The starting design was a 74-residue minibinder, mostly helical, that laid a short strand along a strand of its target and rested its fourth helix on the neighbouring surface. The target was a cupin domain-containing protein from Gammaproteobacteria.

Target sequence: MSVEKNLVWKNLINRNFDDPEWQWQDFREGVDILPLHGDPSQGCSSALLRYHPGAQIPRHLHVGTEFLFILRGSQRDERGEYHTGTFLINPTDTSHEIVSEEGCVVLAVWEKPVRFIKAG

Starting binder sequence: MTLYERMLAMSDDELVEYLKGKKPKLKKGSTTSDFIDFLEELVEEEEEFGEGDVIPDLAAFAFRRKKVFKELIQ

Predicted starting complex, target first:
Amino acid sequence: MSVEKNLVWKNLINRNFDDPEWQWQDFREGVDILPLHGDPSQGCSSALLRYHPGAQIPRHLHVGTEFLFILRGSQRDERGEYHTGTFLINPTDTSHEIVSEEGCVVLAVWEKPVRFIKAG
Amino acid sequence: MTLYERMLAMSDDELVEYLKGKKPKLKKGSTTSDFIDFLEELVEEEEEFGEGDVIPDLAAFAFRRKKVFKELIQ
């Protein structure tokens, strides 16, 4: 299926995200994506992301506001560790690195795609 | 206009032709990570990014352009 038409996902908190009927796609090293709306490379978008245990996201800049809700497991950055049931907002012009040691599933909404900060 | 912005504006067919001209080291058996690496190297070479510069999310771009990747590795 190349286009998602479902506008309602019920019971996301109690779902088995490892069930094969979830149409996870490779996104980046250690992270799968299930697109919900838009294109994560352009403009406003939203998706579910599944971090495998040990997944890391290098330092990146939030060009637009990012909204996250942790649906399973946890992830952490320089400011704390965020567990299932946490809603967090990453304002514009903030940056961080992410690690998910146990893995996690998150609902992500981006006003704009993130950008990465080139290491020295 | 940056190279990344130019690639965003290309259709999948245009991007396939453009990237073939860049002699990618992609073949049957290459991974999505290999495609991302190729794109990152291409953009960094053209734009001469230095330490601390912000660069586009080439993984998100590669995801959007999965059809392009598949054509390049045939």

All structures and effects on binding described here were computed, not measured.

Binder Gly52, Asp53 and Ile55 paired backbone to backbone with target Lys118 and Phe116. On the fourth helix, binder Ala59 lay against target Arg28, binder Ala60 against target Phe27 and Ser41, and binder Phe63 across a largely nonpolar patch. Salt bridges joined binder Glu44, Asp57 and Arg64 to target Lys118, Arg28 and Asp39, respectively.

Round 1. For the D57T/K66D variant, predicted affinity fell far below that of the starting design, and no reliable binding pose emerged. Binder Asp57, in the loop after the strand, had paired with target Arg28 and touched target Phe116, while binder Lys66 had hydrogen-bonded to target Gln25. Losing the salt bridge and reversing the charge at 66 were both plausible costs, but they could not be separated.

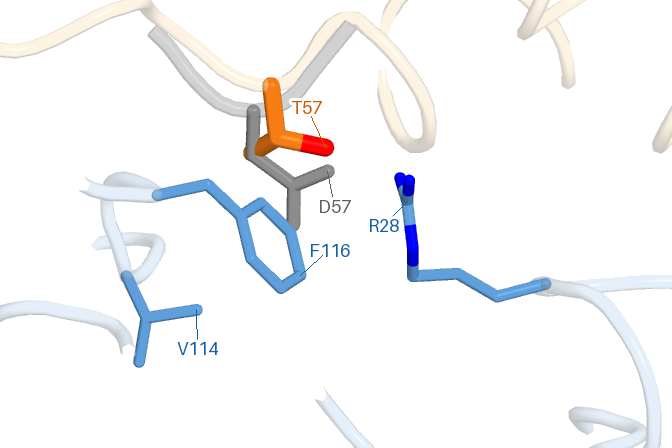
D57T near target Arg28, Val114 and Phe116, with the old side chain in gray, the new one in orange and target residues in blue. Here and below, any dashes link polar atoms that lie close in one sampled model; a bond that most other predictions lack is treated as absent in the text.

Round 2. Note re D57G/A60E: greatly weakened predicted affinity, leaving the binder's placement uncertain. Glycine removed the carboxylate that had faced target Arg28. Glutamate put a long, charged side chain where binder Ala60 had fitted against target Phe27 and Ser41, probably a poor match for an aromatic neighbour. Either change could have been responsible.

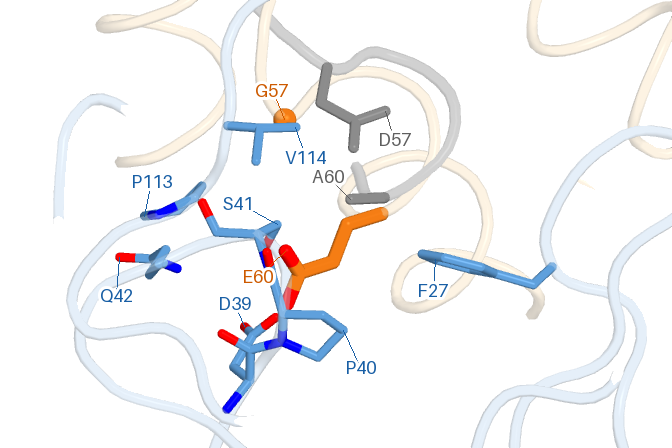
D57G and A60E, overlaid on the earlier pose, near target Phe27, Pro40, Ser41 and Val114.

Round 3. Predicted affinity class for A59T: severely compromised. The methyl group of binder Ala59 had rested on target Arg28, and with threonine there the complex could not be modelled with confidence. A side chain that branches next to the backbone may have crowded the arginine, and it also suits a helix less well than alanine.

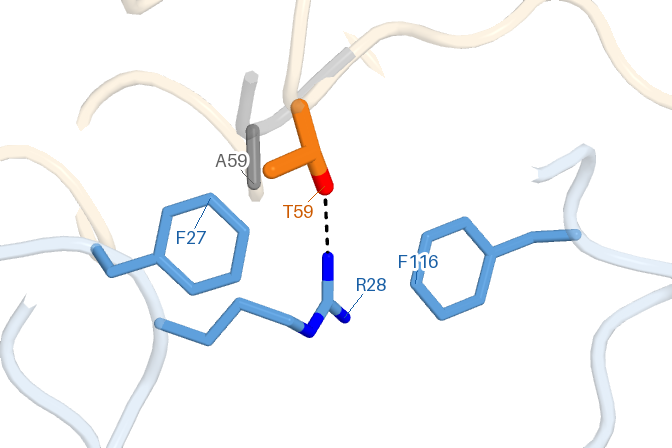
A59T beside target Phe27, Arg28 and Phe116.

Round 4. For the L8A/A60F variant, modelled affinity fell relative to the running best. Alanine shortened binder Leu8, which had reached from the first helix to target Gln42, and phenylalanine brought a large ring to the site facing target Phe27 and Ser41. Lost packing or crowding might have explained the drop, but there was no dependable pose in which to check.

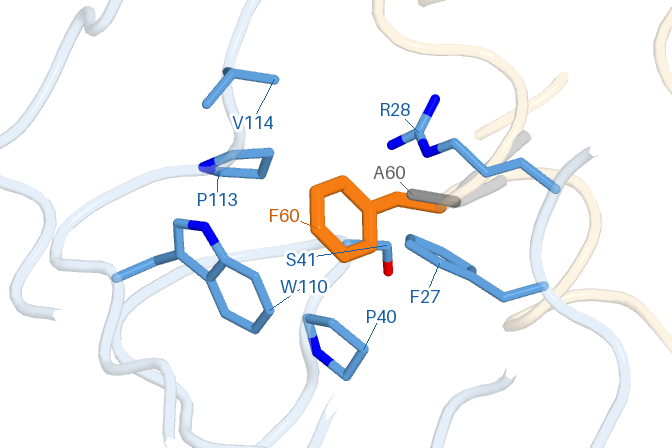
A60F among target Phe27, Pro40, Ser41, Trp110 and Pro113.

Round 5. Note re F49Y/F63K: sharply weakened computed affinity, with no trustworthy pose. Binder Phe49, a loop residue lying against target Lys118, gained only a hydroxyl. Binder Phe63 had covered target Gln25, Phe27, Ile33, Pro35 and Pro40, and lysine replaced its ring with a flexible, charged chain. That looked the likelier cause on such a greasy surface, although it was not tested alone.

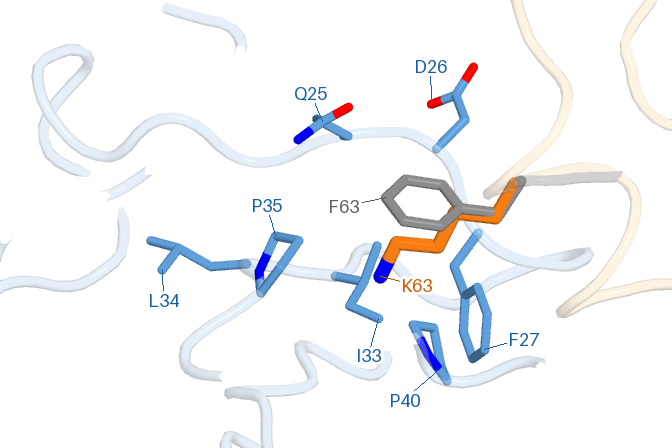
F63K, overlaid on the earlier pose, with target Gln25, Phe27, Ile33, Pro35 and Pro40.

Round 6. Predicted affinity class for F61L: severely compromised. Binder Phe61, on the fourth helix, had only grazed target Ser41, yet the leucine variant could not be placed reliably. The interface contacts did not explain this, though the ring may have supported the binder's own fold. The starting design remained the running best.

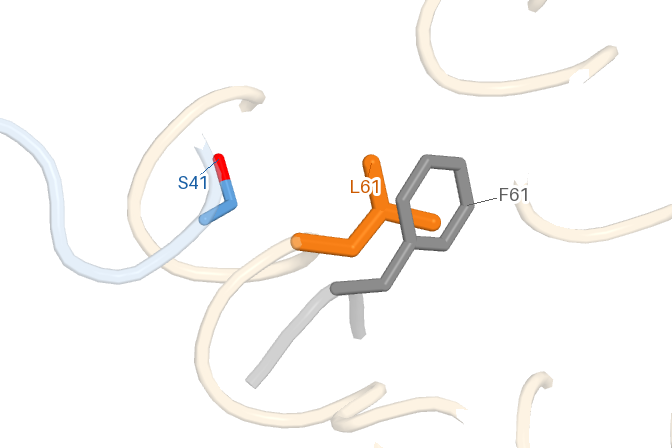
F61L next to target Ser41.

Round 7. For the I55Y variant, predicted affinity rose, making it the running best. Binder Ile55 had touched target Phe116 and shared a backbone hydrogen bond with it. Tyrosine kept both interactions and extended over target Ile117 and Lys118, while binder Ala60 picked up a contact with target Pro40. The broad ring presumably reinforced the strand pairing by covering more of the target strand.

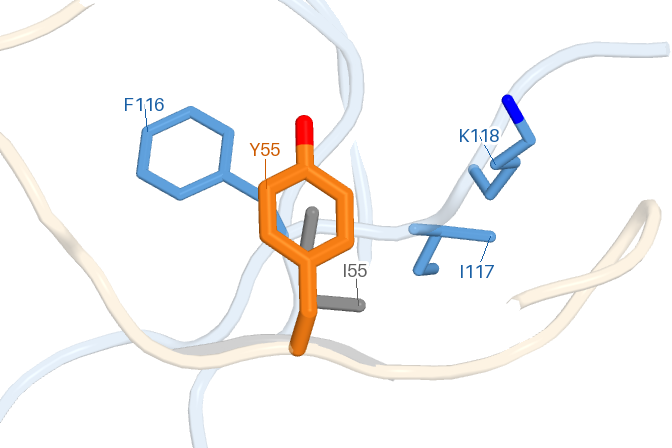
I55Y along target Phe116, Ile117 and Lys118.

Round 8. Note re A60F, this time alone and on the Tyr55 design: greatly weakened modelled affinity. The ring kept alanine's contacts with target Phe27, Pro40 and Ser41 and also reached target Trp110 and Pro113, and binder Ala59 now touched target Phe27. The added contacts did not account for a loss. One reading was that position 60 had too little room to take a ring without strain.

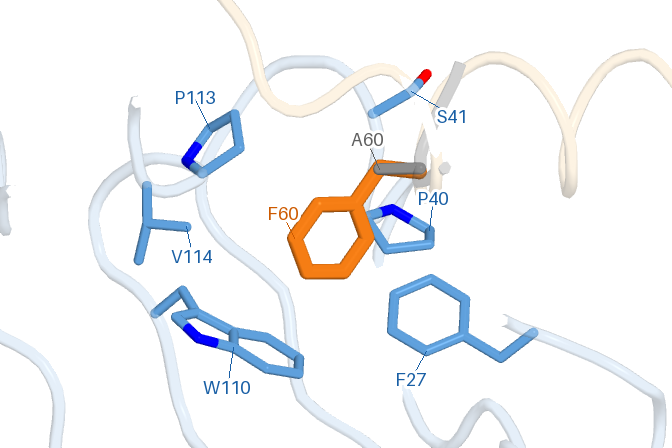
A60F with target Phe27, Pro40, Ser41, Trp110, Pro113 and Val114.

Round 9. Predicted affinity class for E51S/K66R: essentially unaltered, so neither change was kept. In the loop before the binder strand, Ser51 hydrogen-bonded to the backbone of target Gly120, where glutamate had simply rested. Binder Arg66 held the hydrogen bond to target Gln25 as lysine had, and binder Phe63 lost touch with target Pro40. These looked like roughly even exchanges.

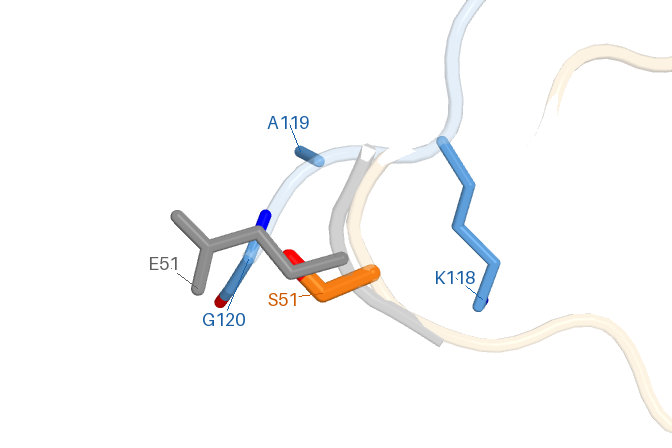
E51S near target Lys118, Ala119 and Gly120.

Round 10. For the D53R/P56I variant, computed affinity fell steeply, and the binding mode was left unresolved. Binder Asp53 had bonded to target Lys118 through its backbone, and binder Pro56 had only brushed target Arg115 and Phe116. Arginine may have been repelled by this basic stretch of the target, or the proline may have been shaping the turn from strand to helix.

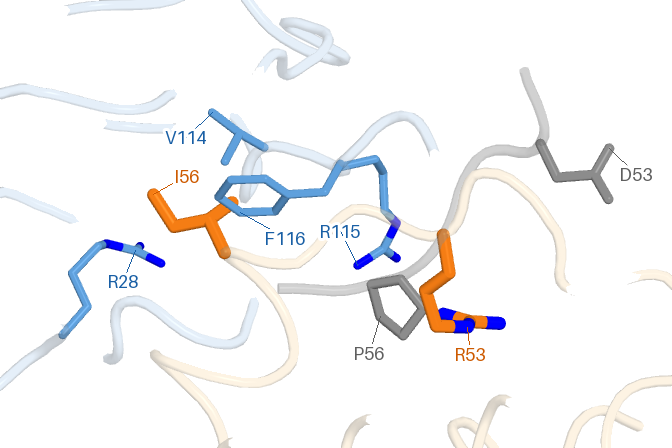
D53R and P56I, overlaid on the earlier pose, near target Arg28, Val114, Arg115 and Phe116.

Round 11. Note re E44H/V54E: improved predicted affinity, and both changes were carried forward. On the binder strand, Val54 had merely leaned on target Arg115. Glutamate kept that contact, formed a salt bridge with the arginine and reached target Leu61. On the binder's third helix, His44 stayed against target Lys118 but exchanged the salt bridge for a hydrogen bond. The new charge pair was an appealing explanation, although the gain belonged to the two changes together.

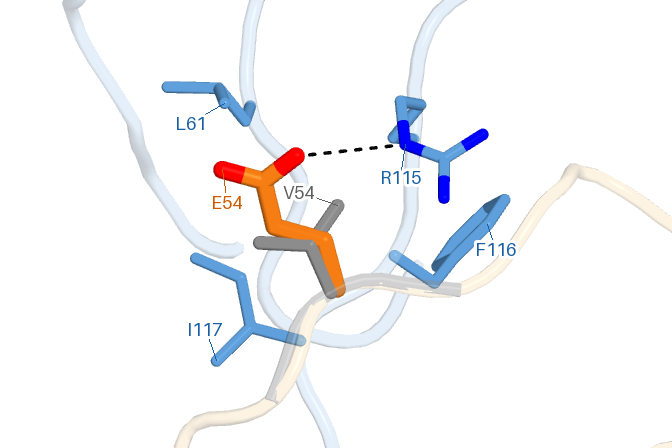
V54E with target Leu61, Arg115, Phe116 and Ile117.

Round 12. Predicted affinity class for R64T: improved, giving a new running best. Binder Arg64 had lain against target Asp39 and Ser41, with a salt bridge to the aspartate. Threonine hydrogen-bonded to both and stayed in contact with the aspartate. A short hydroxyl side chain may have fitted this target loop with less loss of freedom than a long arginine. Elsewhere, binder Thr32 met target Asp26, and binder His44 lost its packing against target Lys118.

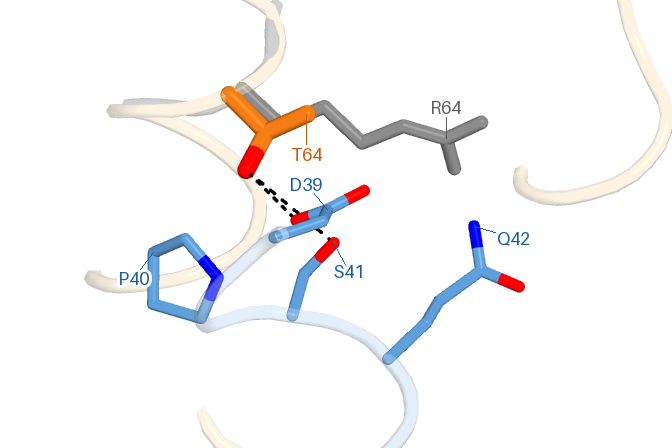
R64T beside target Asp39, Pro40, Ser41 and Gln42.

Round 13. For the E54N/A59V variant, expected affinity dropped far below the running best, and no convincing complex was obtained. Asparagine removed the charge that binder Glu54 had offered target Arg115. Valine placed a branched side chain at binder position 59, facing target Arg28. The result echoed that of threonine in round 3, though both changes could have contributed here.

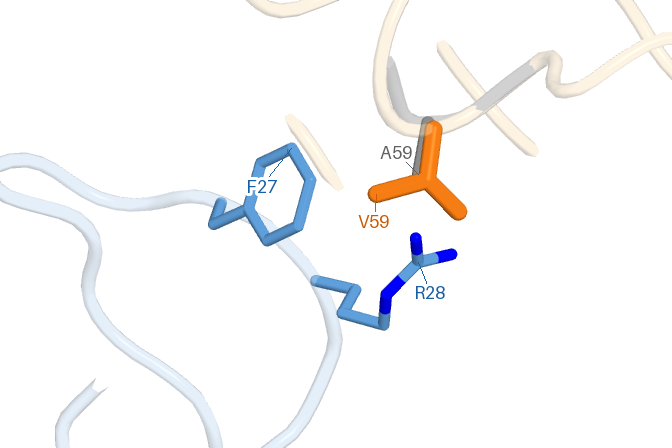
A59V, overlaid on the earlier pose, beside target Phe27 and Arg28.

Round 14. Note re F49I/A59G: improved modelled affinity, and the pair joined the running best. Binder Phe49 had by now been only lightly touching target Lys118, whereas isoleucine settled against it and added a backbone hydrogen bond. Binder Gly59 made only glancing contact with target Phe27 and Arg28, and binder Ile36, on the third helix, came to rest on that arginine. Contacts from binder Thr32 to target Asp26 and from binder Glu51 to target Ala119 disappeared. Removing the methyl at 59 may have given the arginine room, consistent with the threonine and valine results, but glycine was not tried alone.

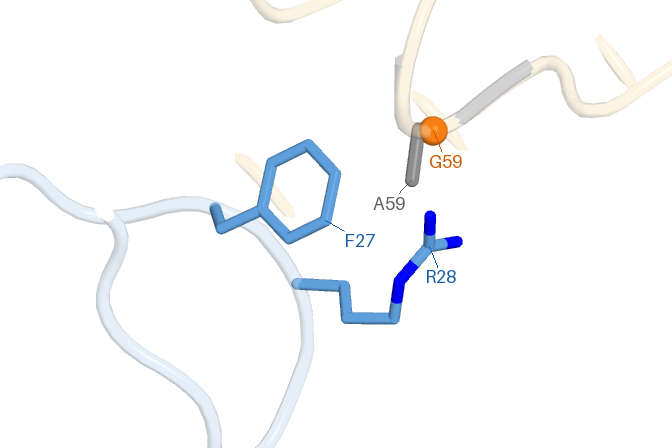
A59G beside target Phe27 and Arg28.

Round 15. Predicted affinity class for L8E: about unaltered, and the change was not kept. Binder Leu8 had rested against target Gln42, and glutamate hydrogen-bonded to it instead. The new bond probably did little more than repay the cost of taking water away from the polar groups.

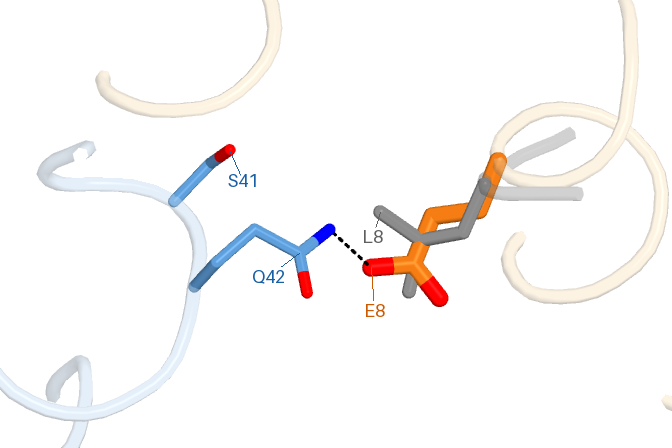
L8E near target Ser41 and Gln42.

Round 16. For the T64V variant, computed affinity stayed roughly level, so binder Thr64 remained. Valine, similar in shape but lacking the hydroxyl, gave up the hydrogen bonds to target Asp39 and Ser41 and sat against target Asp39 and Pro40. This suggested that the gain in round 12 owed more to a compact side chain than to those bonds, or that new packing made up for them.

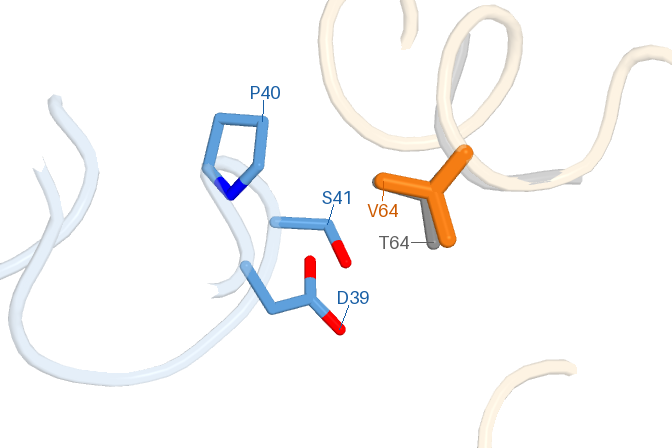
T64V with target Asp39, Pro40 and Ser41.

Round 17. Note re T32F/F61H: weakened predicted affinity. On the binder's third helix, Phe32 lay against target Asp26 and Phe27, which threonine had scarcely reached. Binder His61, like phenylalanine before it, only skimmed target Ser41. Binder Lys66 gained a hydrogen bond to the backbone of target Asp26, but binder Thr64 lost its hold on target Asp39 and Ser41. Either change may have tipped the fourth helix away from that loop.

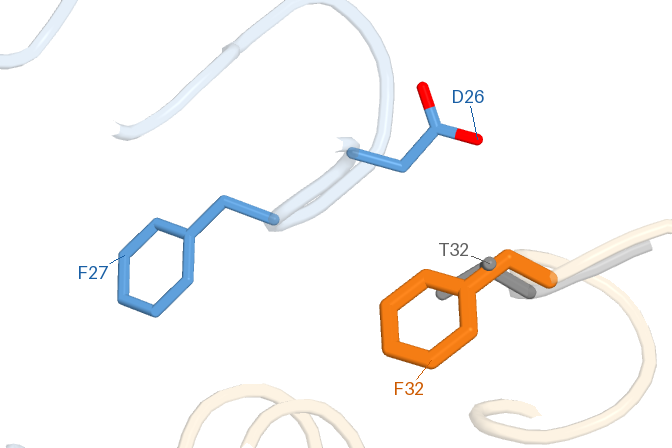
T32F next to target Asp26 and Phe27.

The best design overall was the one from round 14. It carried E44H/F49I/V54E/I55Y/A59G/R64T, had a confidently modelled interface, and was predicted to bind far better than the starting design.

Final binder sequence: MTLYERMLAMSDDELVEYLKGKKPKLKKGSTTSDFIDFLEELVHEEEEIGEGDEYPDLGAFAFTRKKVFKELIQ

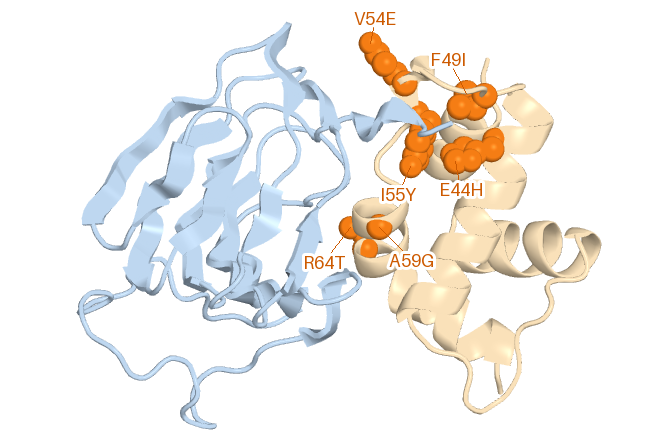
The final complex, with the target in pale blue, the binder in pale orange and the side chains that differ from the start as orange spheres.

The predictions favored a binder whose residues 52 to 55 paired with the target strand at Phe116 and Lys118, with tyrosine at 55 covering that strand. They also favored acidic side chains facing the target's arginines, at binder position 54 for Arg115 and 57 for Arg28, and an aromatic ring at 63 on the patch around target Phe27, Ile33 and Pro35. The evidence for those acids and that ring came from paired changes, as did that for binder His44 and Ile49 beside target Lys118.

Elsewhere along the fourth helix, the predictions favored small residues: glycine or alanine at 59, alanine at 60, and threonine or valine at 64. Binder positions 8, 51 and 66 tolerated glutamate, serine and arginine, respectively. The clearest things to avoid were branching at 59, bulk at 60 and replacement of binder Phe61, despite its slight contact with the target. Variants that removed binder Asp57, put a charge at 63, or altered binder Asp53 and Pro56 together were also predicted to bind much more weakly.